# Side-chain changes in a minibinder against P40896

The starting design is an 80-residue minibinder of helices and strands, with no reliably predicted position on its target, the protein with UniProt accession P40896. All structures and effects on binding described here are computed, not measured.

Target sequence: MLMPKSVALLRIRYTLEAALARGFTTVRDCGGAEGFLKAEIRQGSLNGPRLITCGHAISQTGGHGDLRSGALPASAFDSCSCHFGQVGVVADGVPECYKAAREEFRRGADFIKIMGGGGVASPTDKISNKQFCDDEIKALVDVANSYHTYVTAHAYTAEAIQNCIKLGVKGIEHGNLLDERTAELMAELGCYLTPTLVTYKVMGSDQFSAFLGPENSRKNTEVLYKGIDAMKIAQKKKVKICFGSDLLGPLYGYQTQEFRIRGKVQTTQEILLSATVTPAEMNGLGDKLGQIKPGFIADLLMMKSNPLDDITILDEPESNILFVMKEGRIY

Starting binder: GSKVRITIYILSPEARELAEYLKEALKELAKELGAKLEVEIRVENGIIKLEVKIDSPEAEKLAEEILKLLFELIMELMEE

Predicted starting complex, target first:
Amino acid sequence: MLMPKSVALLRIRYTLEAALARGFTTVRDCGGAEGFLKAEIRQGSLNGPRLITCGHAISQTGGHGDLRSGALPASAFDSCSCHFGQVGVVADGVPECYKAAREEFRRGADFIKIMGGGGVASPTDKISNKQFCDDEIKALVDVANSYHTYVTAHAYTAEAIQNCIKLGVKGIEHGNLLDERTAELMAELGCYLTPTLVTYKVMGSDQFSAFLGPENSRKNTEVLYKGIDAMKIAQKKKVKICFGSDLLGPLYGYQTQEFRIRGKVQTTQEILLSATVTPAEMNGLGDKLGQIKPGFIADLLMMKSNPLDDITILDEPESNILFVMKEGRIY
Amino acid sequence: GSKVRITIYILSPEARELAEYLKEALKELAKELGAKLEVEIRVENGIIKLEVKIDSPEAEKLAEEILKLLFELIMELMEE
């Protein structure tokens, strides 16, 4: 049973305000955030980051986004998408894929999220699964292209990633099992990777491992150990890397730990670019966001210490951020 | 305190142009306020390190005013 809508709305307000206070002036949501939240933030009725949203993630029957029997442990606050309905929708076959993608754009989505491979928390798939037929992926890409935007895909394995990007998918979420050939292809095609290492570390911890069932715990362990190596490969091959955390519900407070984890495999400059310039470029905002230049939107952080010397200060925002500015307003 | 040091880091991947604007603006501000200000701005890999040393009987209040003016200057620059 989902929590009452009124309680869920209060928790979303807190979550959004907390994310802004941690220095995230723009957040891309890959499932669950609807267009009304963007309007409330834009109008000033709700304090929070600028939202870039996909609406619902699109999945095949029995795929990662088909939550009909419990992605609940890994999606504890993803089921706070409970406050707005499902995180995902199911579409099978080309006509349903066209309709599902168009419906998300009708509802205000900025991009399309698909499940291109199996997941950790879903009840009916394996990480090794490839999801959707090629014509279904192409249909989703065609719709996104007609709206002058992109498709990003959840995918862990080299095979699932290669299949998606060869069919025109621009972004890959997670990618924990990619190999060198796949990274070379992503770089060649100009694709973006958004690793989300912190969620696997936190969900595998003693404190939170009970949120996963036995099978999902095993899937989570597999991706945890391989994700750091995959990021090293992607960095070496010059894949465009964006910053992401994929944290849900009570875990959302751990999102800044991604900075600390990435410090083990990226330079401090690479990490900062992944959270600013690269995602702005991916979302068509490279001439408006991600940099401090004349004519750009005034999103900036003022810090006590230099993150180039120690990236972990971004994992301690309460102690190190003097103020957060979004669109010229201090929060 | 009659002497206050402000050290601030501003994240910008292309920070050199911003640093030049801030350096000149702070020098002009120091002239207008009549305060003894020493300003050092360094840019390393897109991070602006701004150090302002204030030697004044009201250094703490001046520091707050300088921070407010920095915010306003950045906002005006970003709106251009």

Each trial changes the incumbent, the best binder so far, and is compared with it.

## Trial 1: S12P

Binder S12, a loop residue with no assignable target contacts, becomes proline. The variant is likely as poor a binder as the incumbent and is dropped. Proline restricts the backbone and removes a hydroxyl, but no defined binding mode emerges.

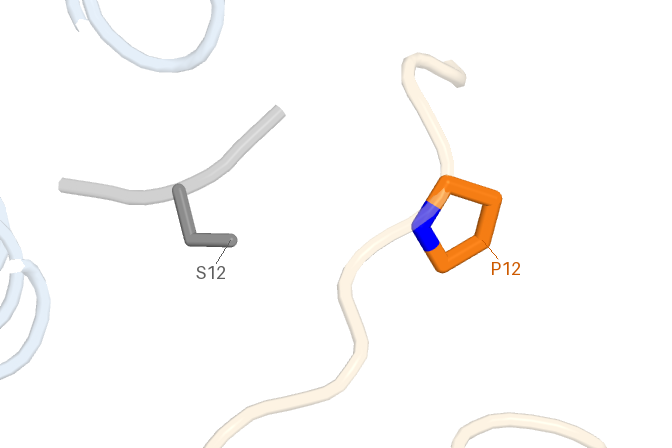
S12P, with the old binder overlaid on the new pose, the old side chain gray and the new one orange; target residues, blue in close-ups, are too distant to appear. The close-ups each come from a single predicted structure, whose polar contacts are dashed; only those that persist from model to model count as bonds in the text.

## Trial 2: N45F and M75F

Phenylalanine replaces binder N45, in a loop, and M75, in helix 2, neither of which has an established partner. With both changes, the binder is predicted to attach just as poorly, and the incumbent stays. The added aromatic surface leaves its placement uncertain.

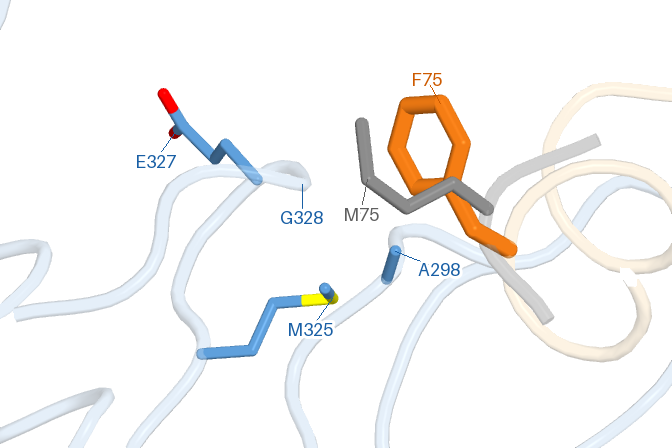
M75F with target A298, M325, E327 and G328.

## Trial 3: S12P and M75Y

The loop proline at binder position 12 is paired with tyrosine at 75 in helix 2, where the original residues have no dependable contacts. The predicted effect on binding is null, and neither is kept. Tyrosine offers a hydroxyl as well as a ring, yet the binder still finds no settled site.

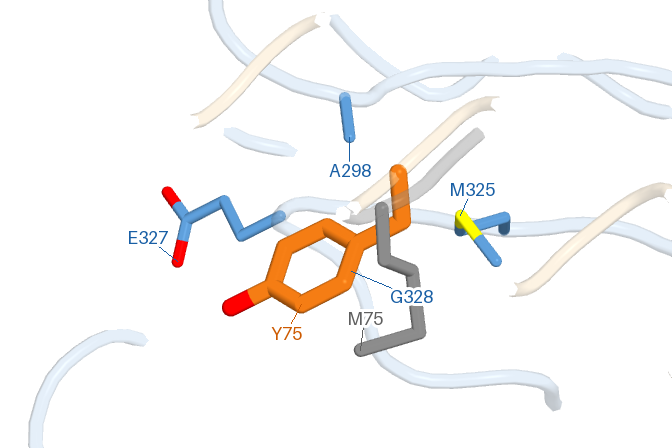
M75Y with target A298, M325, E327 and G328.

## Trial 4: P13G and M75Y

Binder loop residue P13 becomes glycine alongside M75Y in helix 2, with no known partner for either old residue. This design is likely on par with the weak incumbent and is set aside. Glycine should loosen the loop, but there is still no trustworthy interface to interpret.

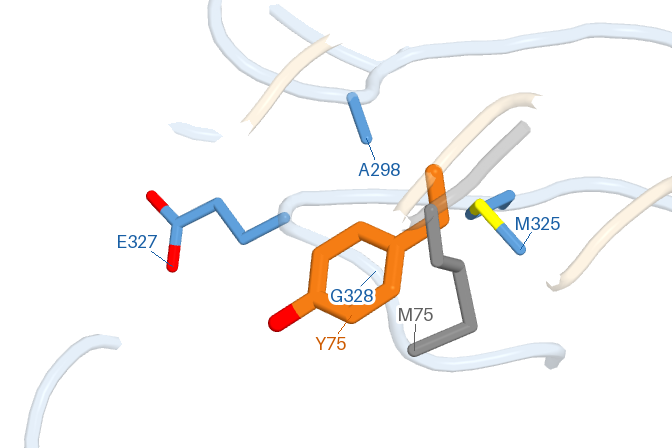
M75Y shown alongside target A298, M325, E327 and G328.

## Trial 5: A15S and R16P

Binder A15, in the loop, becomes serine, and R16, at the start of helix 1, becomes proline. Neither has defined contacts beforehand. The binder is expected to attach as poorly as before, although this variant does become the incumbent. Proline is often tolerated at the start of a helix, but the placement remains unresolved and nothing shows a benefit from either change.

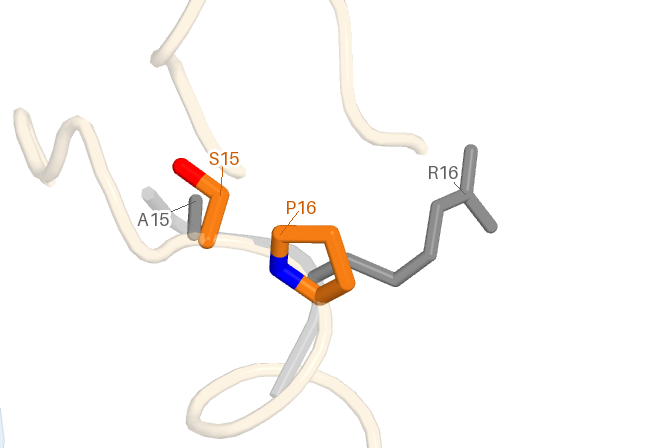
A15S and R16P, with the old binder overlaid on the new pose and no target residue near enough to draw.

## Trial 6: S12P and K68M

The binder's loop change S12P is combined with methionine in place of K68 in helix 2. Contacts cannot be assigned to either old residue. The computed effect is null, leaving binding poor, and both are discarded. Trading a charge for a nonpolar side chain does not settle this proline-bearing variant on the target.

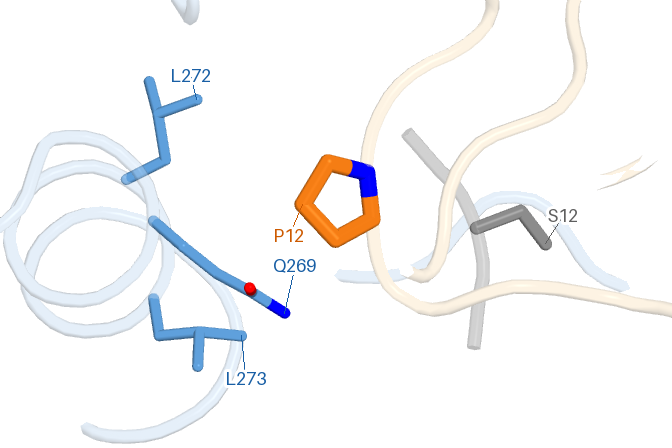
S12P with target Q269, L272 and L273, the old binder overlaid on the new pose.

## Trial 7: P13G

Binder P13, still without a defined partner, becomes glycine on its own. The result likely binds about as well as the incumbent, which is retained. Extra freedom in the loop does not by itself produce a credible docking position.

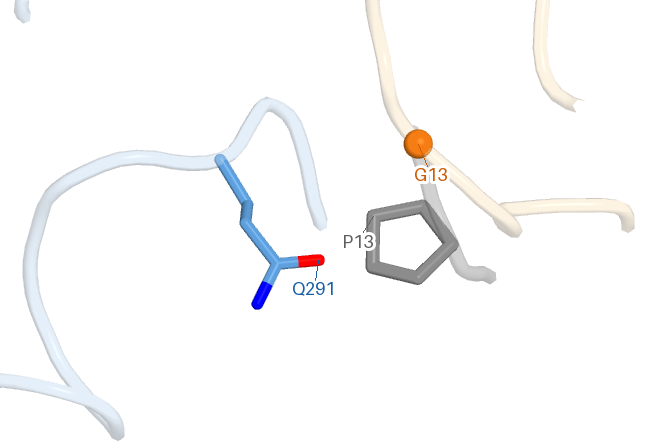
P13G with target Q291.

## Trial 8: E80S

The binder's C-terminal residue, E80, has no assignable contacts and becomes serine. Carrying E80S, the binder is predicted to attach slightly more firmly, and it becomes the incumbent.

It now has a defined position, with S80 grazing target loop residue G295. So light a contact is unlikely to contribute much. Removing glutamate's charge or bulk may instead let the end of the binder lie against this loop.

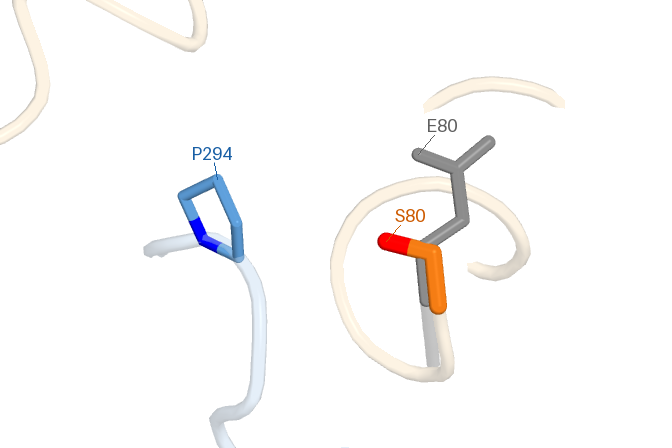
E80S with target P294.

## Trial 9: Y9S

Binder Y9, in strand 1, rests against target N306 and is changed to serine. The predicted effect is probably unfavorable, so tyrosine stays. The variant loses its defined placement. Serine retains a hydroxyl but lacks the ring and its reach, suggesting that a broad surface against this target loop helps to position the binder.

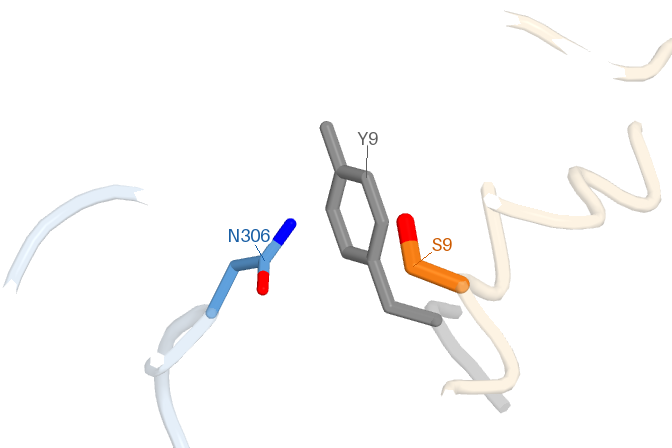
Y9S with target N306.

## Trial 10: L11F, P13G and K68M

Binder L11, in strand 1, lies against target P307 and L308, loop residue P13 meets target V277, and K68 in helix 2 has no consistent partner. With phenylalanine, glycine and methionine in their respective places, the design is likely on par with the incumbent and is not adopted.

F11 keeps target L308 and reaches Q269, L272 and L273, G13 brushes target Q291 and K293, and M68 meets target F323. Binder S12 moves its hydrogen bond from the backbone of target I292 to that of G290 and leans on Q291. Binder S12 and L18 both lose their packing against I292. The gains and losses may cancel.

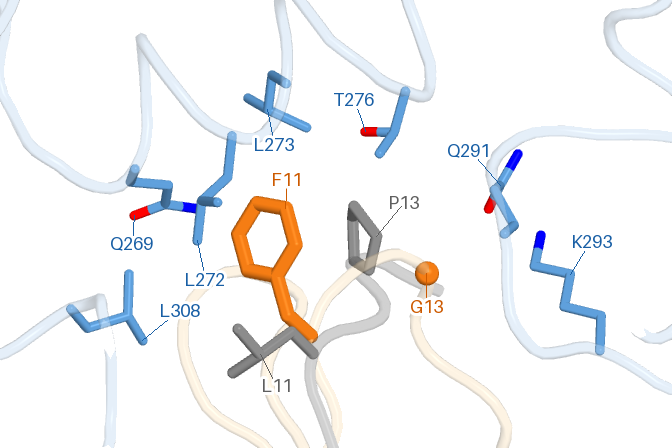
L11F and P13G with target Q269, L272, L273, T276, Q291, K293 and L308.

## Trial 11: L11F and Y21R

Phenylalanine again replaces binder L11, the partner of target P307 and L308, while arginine replaces Y21, a helix 1 residue with no lasting contact. The binder is expected to hold about as firmly as before, and the incumbent stands.

F11 exchanges leucine's partners for target Q269, L272 and L273. R21 just reaches target P294, while binder L77 loses its contact there. The pair seems to redistribute contact without improving the fit.

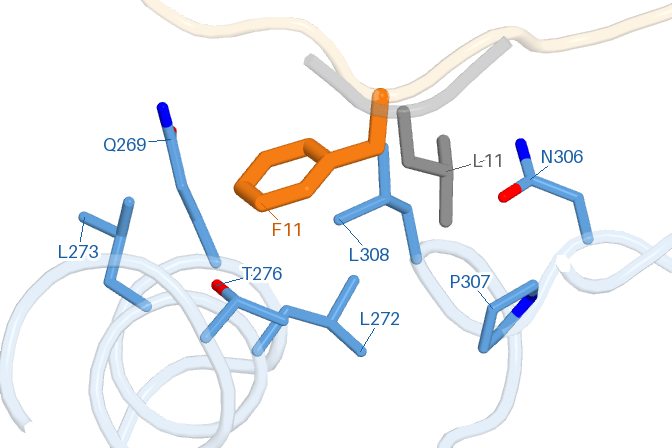
L11F with target Q269, L272, L273, T276, N306, P307 and L308.

## Trial 12: E14V and L69E

Binder loop residue E14, which skims target Q291 and K293, becomes valine. L69, in helix 2 and without a regular target partner, becomes glutamate. The computed effect on binding is slightly favorable, and both changes carry forward.

Neither new side chain engages the target consistently, but binder L67 gains contact with target M302, and binder F71 with target L301. The benefit may be indirect, through a small adjustment in how helix 2 lies on the target strand. It cannot be assigned to either change alone.

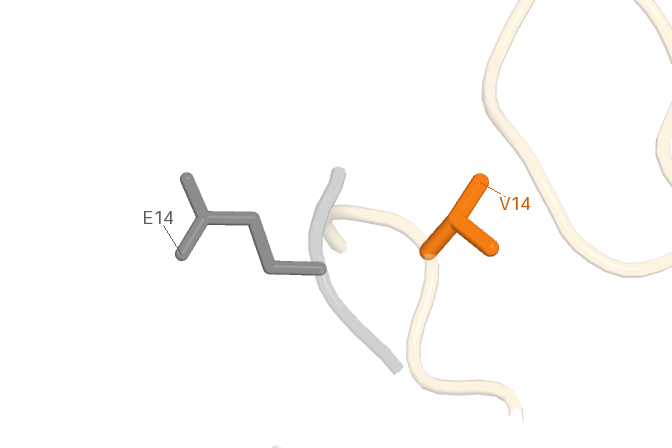
E14V, with the old binder overlaid on the new pose and no target residue within drawing range.

## Trial 13: S12E

Binder loop residue S12 sits against target I292 and hydrogen-bonds to its backbone. With glutamate here, the design is likely a far poorer binder than the incumbent and is rejected.

No reliable placement survives. Serine's short side chain can donate a hydrogen bond at close range, whereas glutamate is longer, charged and normally only an acceptor, so it probably cannot fit the same way. The earlier S12P variants also lack the hydroxyl, but their parent designs have no defined interface to lose.

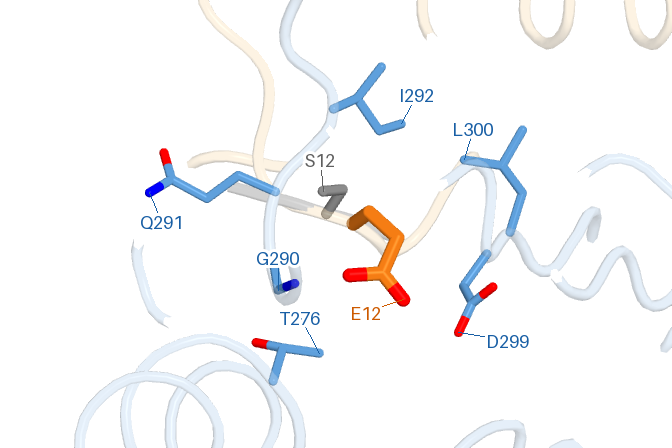
S12E with target T276, G290, Q291, I292, D299 and L300, the old binder overlaid on the new pose.

## Trial 14: K68M

Binder K68, in helix 2, makes no persistent target contact and now becomes methionine with no accompanying change. The binder is predicted to attach slightly more firmly and takes over as the incumbent.

M68 lies against target F323, as in trial 10. A flexible, nonpolar side chain suits an aromatic ring and plausibly extends the helix's hydrophobic face. Here the gain belongs to K68M, although none is apparent in the combinations of trials 6 and 10.

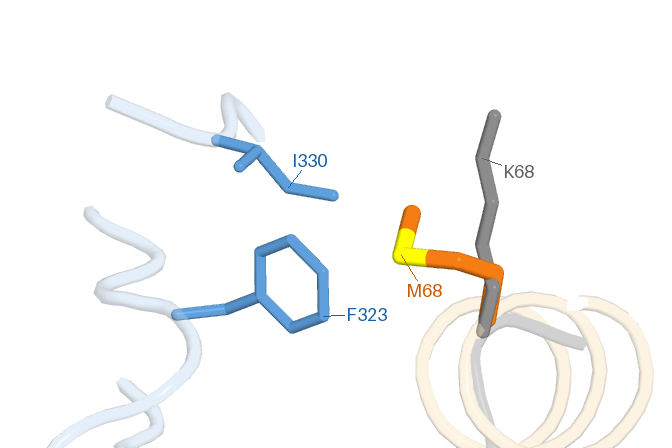
K68M with target F323 and I330.

## Trial 15: L11F and P13G

Binder L11, on strand 1 against target P307 and L308, becomes phenylalanine, and loop residue P13, in marginal contact with target Q291, becomes glycine. The predicted effect is strongly unfavorable, and neither is kept.

The binder no longer docks in a defined way. The same pair is tolerated beside M68 in trial 10, whose variant differs only in lacking E14V and L69E. A larger ring and a looser loop may therefore be acceptable in one background and disruptive in another, though the contacts do not reveal why.

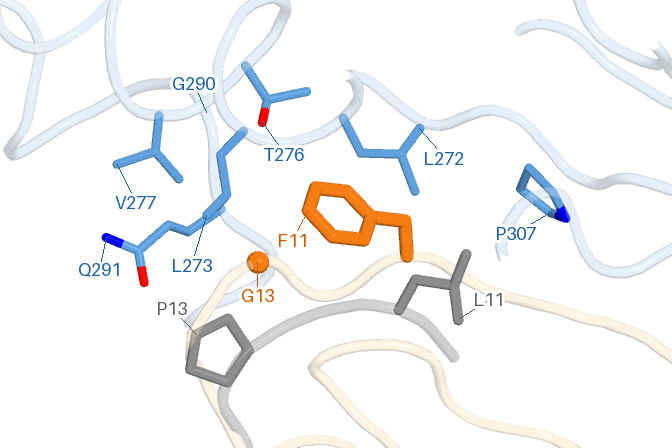
L11F and P13G with target L272, L273, T276, V277, G290, Q291 and P307.

## Trial 16: L11G and L77I

Glycine replaces binder L11, which contacts target P307 and L308, and isoleucine replaces L77, which rests on target P294 from helix 2. The result is likely a poorer binder, so both leucines remain.

G11 only grazes target I292, and I77 makes faint contact with P294. Binder I47 loses target L308, and new contacts from binder I10 to target I292 and binder L67 to target F323 apparently do not compensate. Glycine removes a nonpolar side chain, while isoleucine branches closer to the backbone than leucine. Either or both could account for the decline.

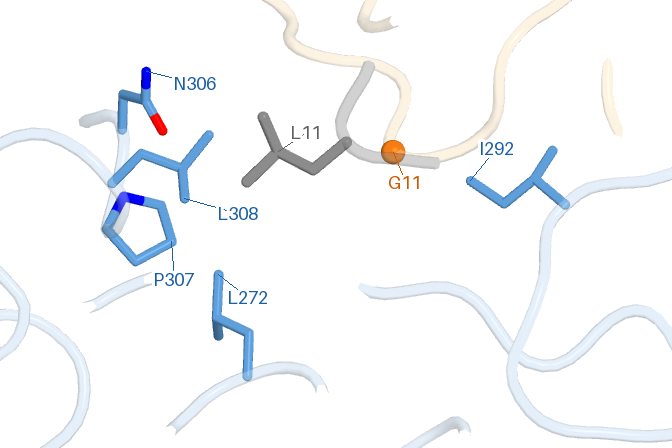
L11G with target L272, I292, N306, P307 and L308.

## Trial 17: K49R and K53R

Binder K49 and K53, strand 3 residues without stable target contacts, both become arginine. The binder is expected to attach with about equal firmness, and the incumbent is unchanged. Neither arginine engages the target, although binder P13 gains contact with target V277. Preserving charge away from the interface plausibly has little consequence.

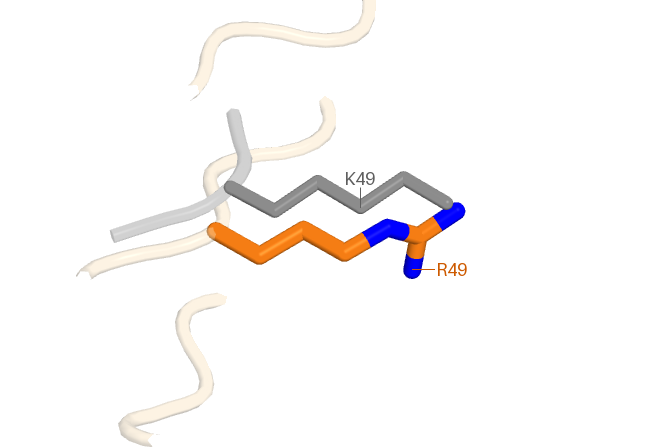
K49R, with no target residue close enough to show.

## The resulting design: E14V, A15S, R16P, K68M, L69E and E80S

The best design overall is that of trial 14. It is predicted to bind far better than the start, although its modelled interface is still weak.

Final binder: GSKVRITIYILSPVSPELAEYLKEALKELAKELGAKLEVEIRVENGIIKLEVKIDSPEAEKLAEEILMELFELIMELMES

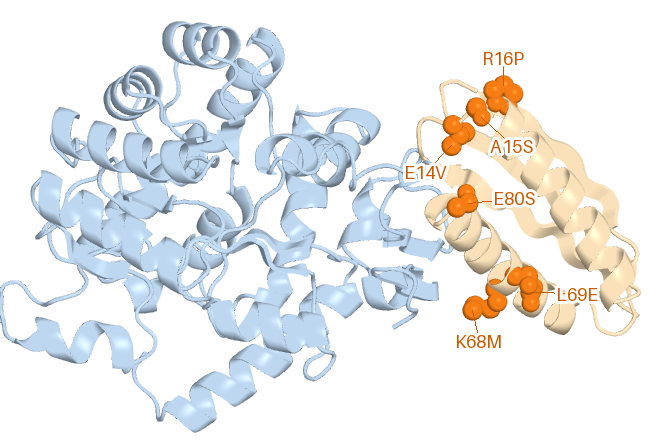
The whole final complex, with the target pale blue, the binder pale orange and side chains that differ from the start as orange spheres.

## What this target wants from a binder

The predictions favor a nonpolar helix face against the target's strands and adjoining loops. Binder F71 lies at its center, contacting target L300, M302, F323, M325 and I330. Around it, binder L67 meets target M302, I74 meets L300, M75 meets A298 and M325, and L77 meets P294. Binder M78 lies among target I292, F296, A298 and L300, and its backbone hydrogen-bonds to that of G295. Most of these preferences are inferred from the modelled structure. Only methionine at 68, against target F323, has an individually isolated benefit on this face.

Beside the helix, the predictions favor a small hydrogen-bonding serine at binder position 12 for the backbone of target I292, and probably tyrosine at 9 against target N306. Leucine at 11 covers target P307 and L308, supported by binder I47. At the C terminus, serine is slightly preferred to glutamate.

The changes to avoid, as modelled, are glutamate at 12, probably serine at 9, and the pairing of L11G with L77I. L11F with P13G is neutral at best and can be very damaging, so a change tolerated in one design needs reassessing in the next.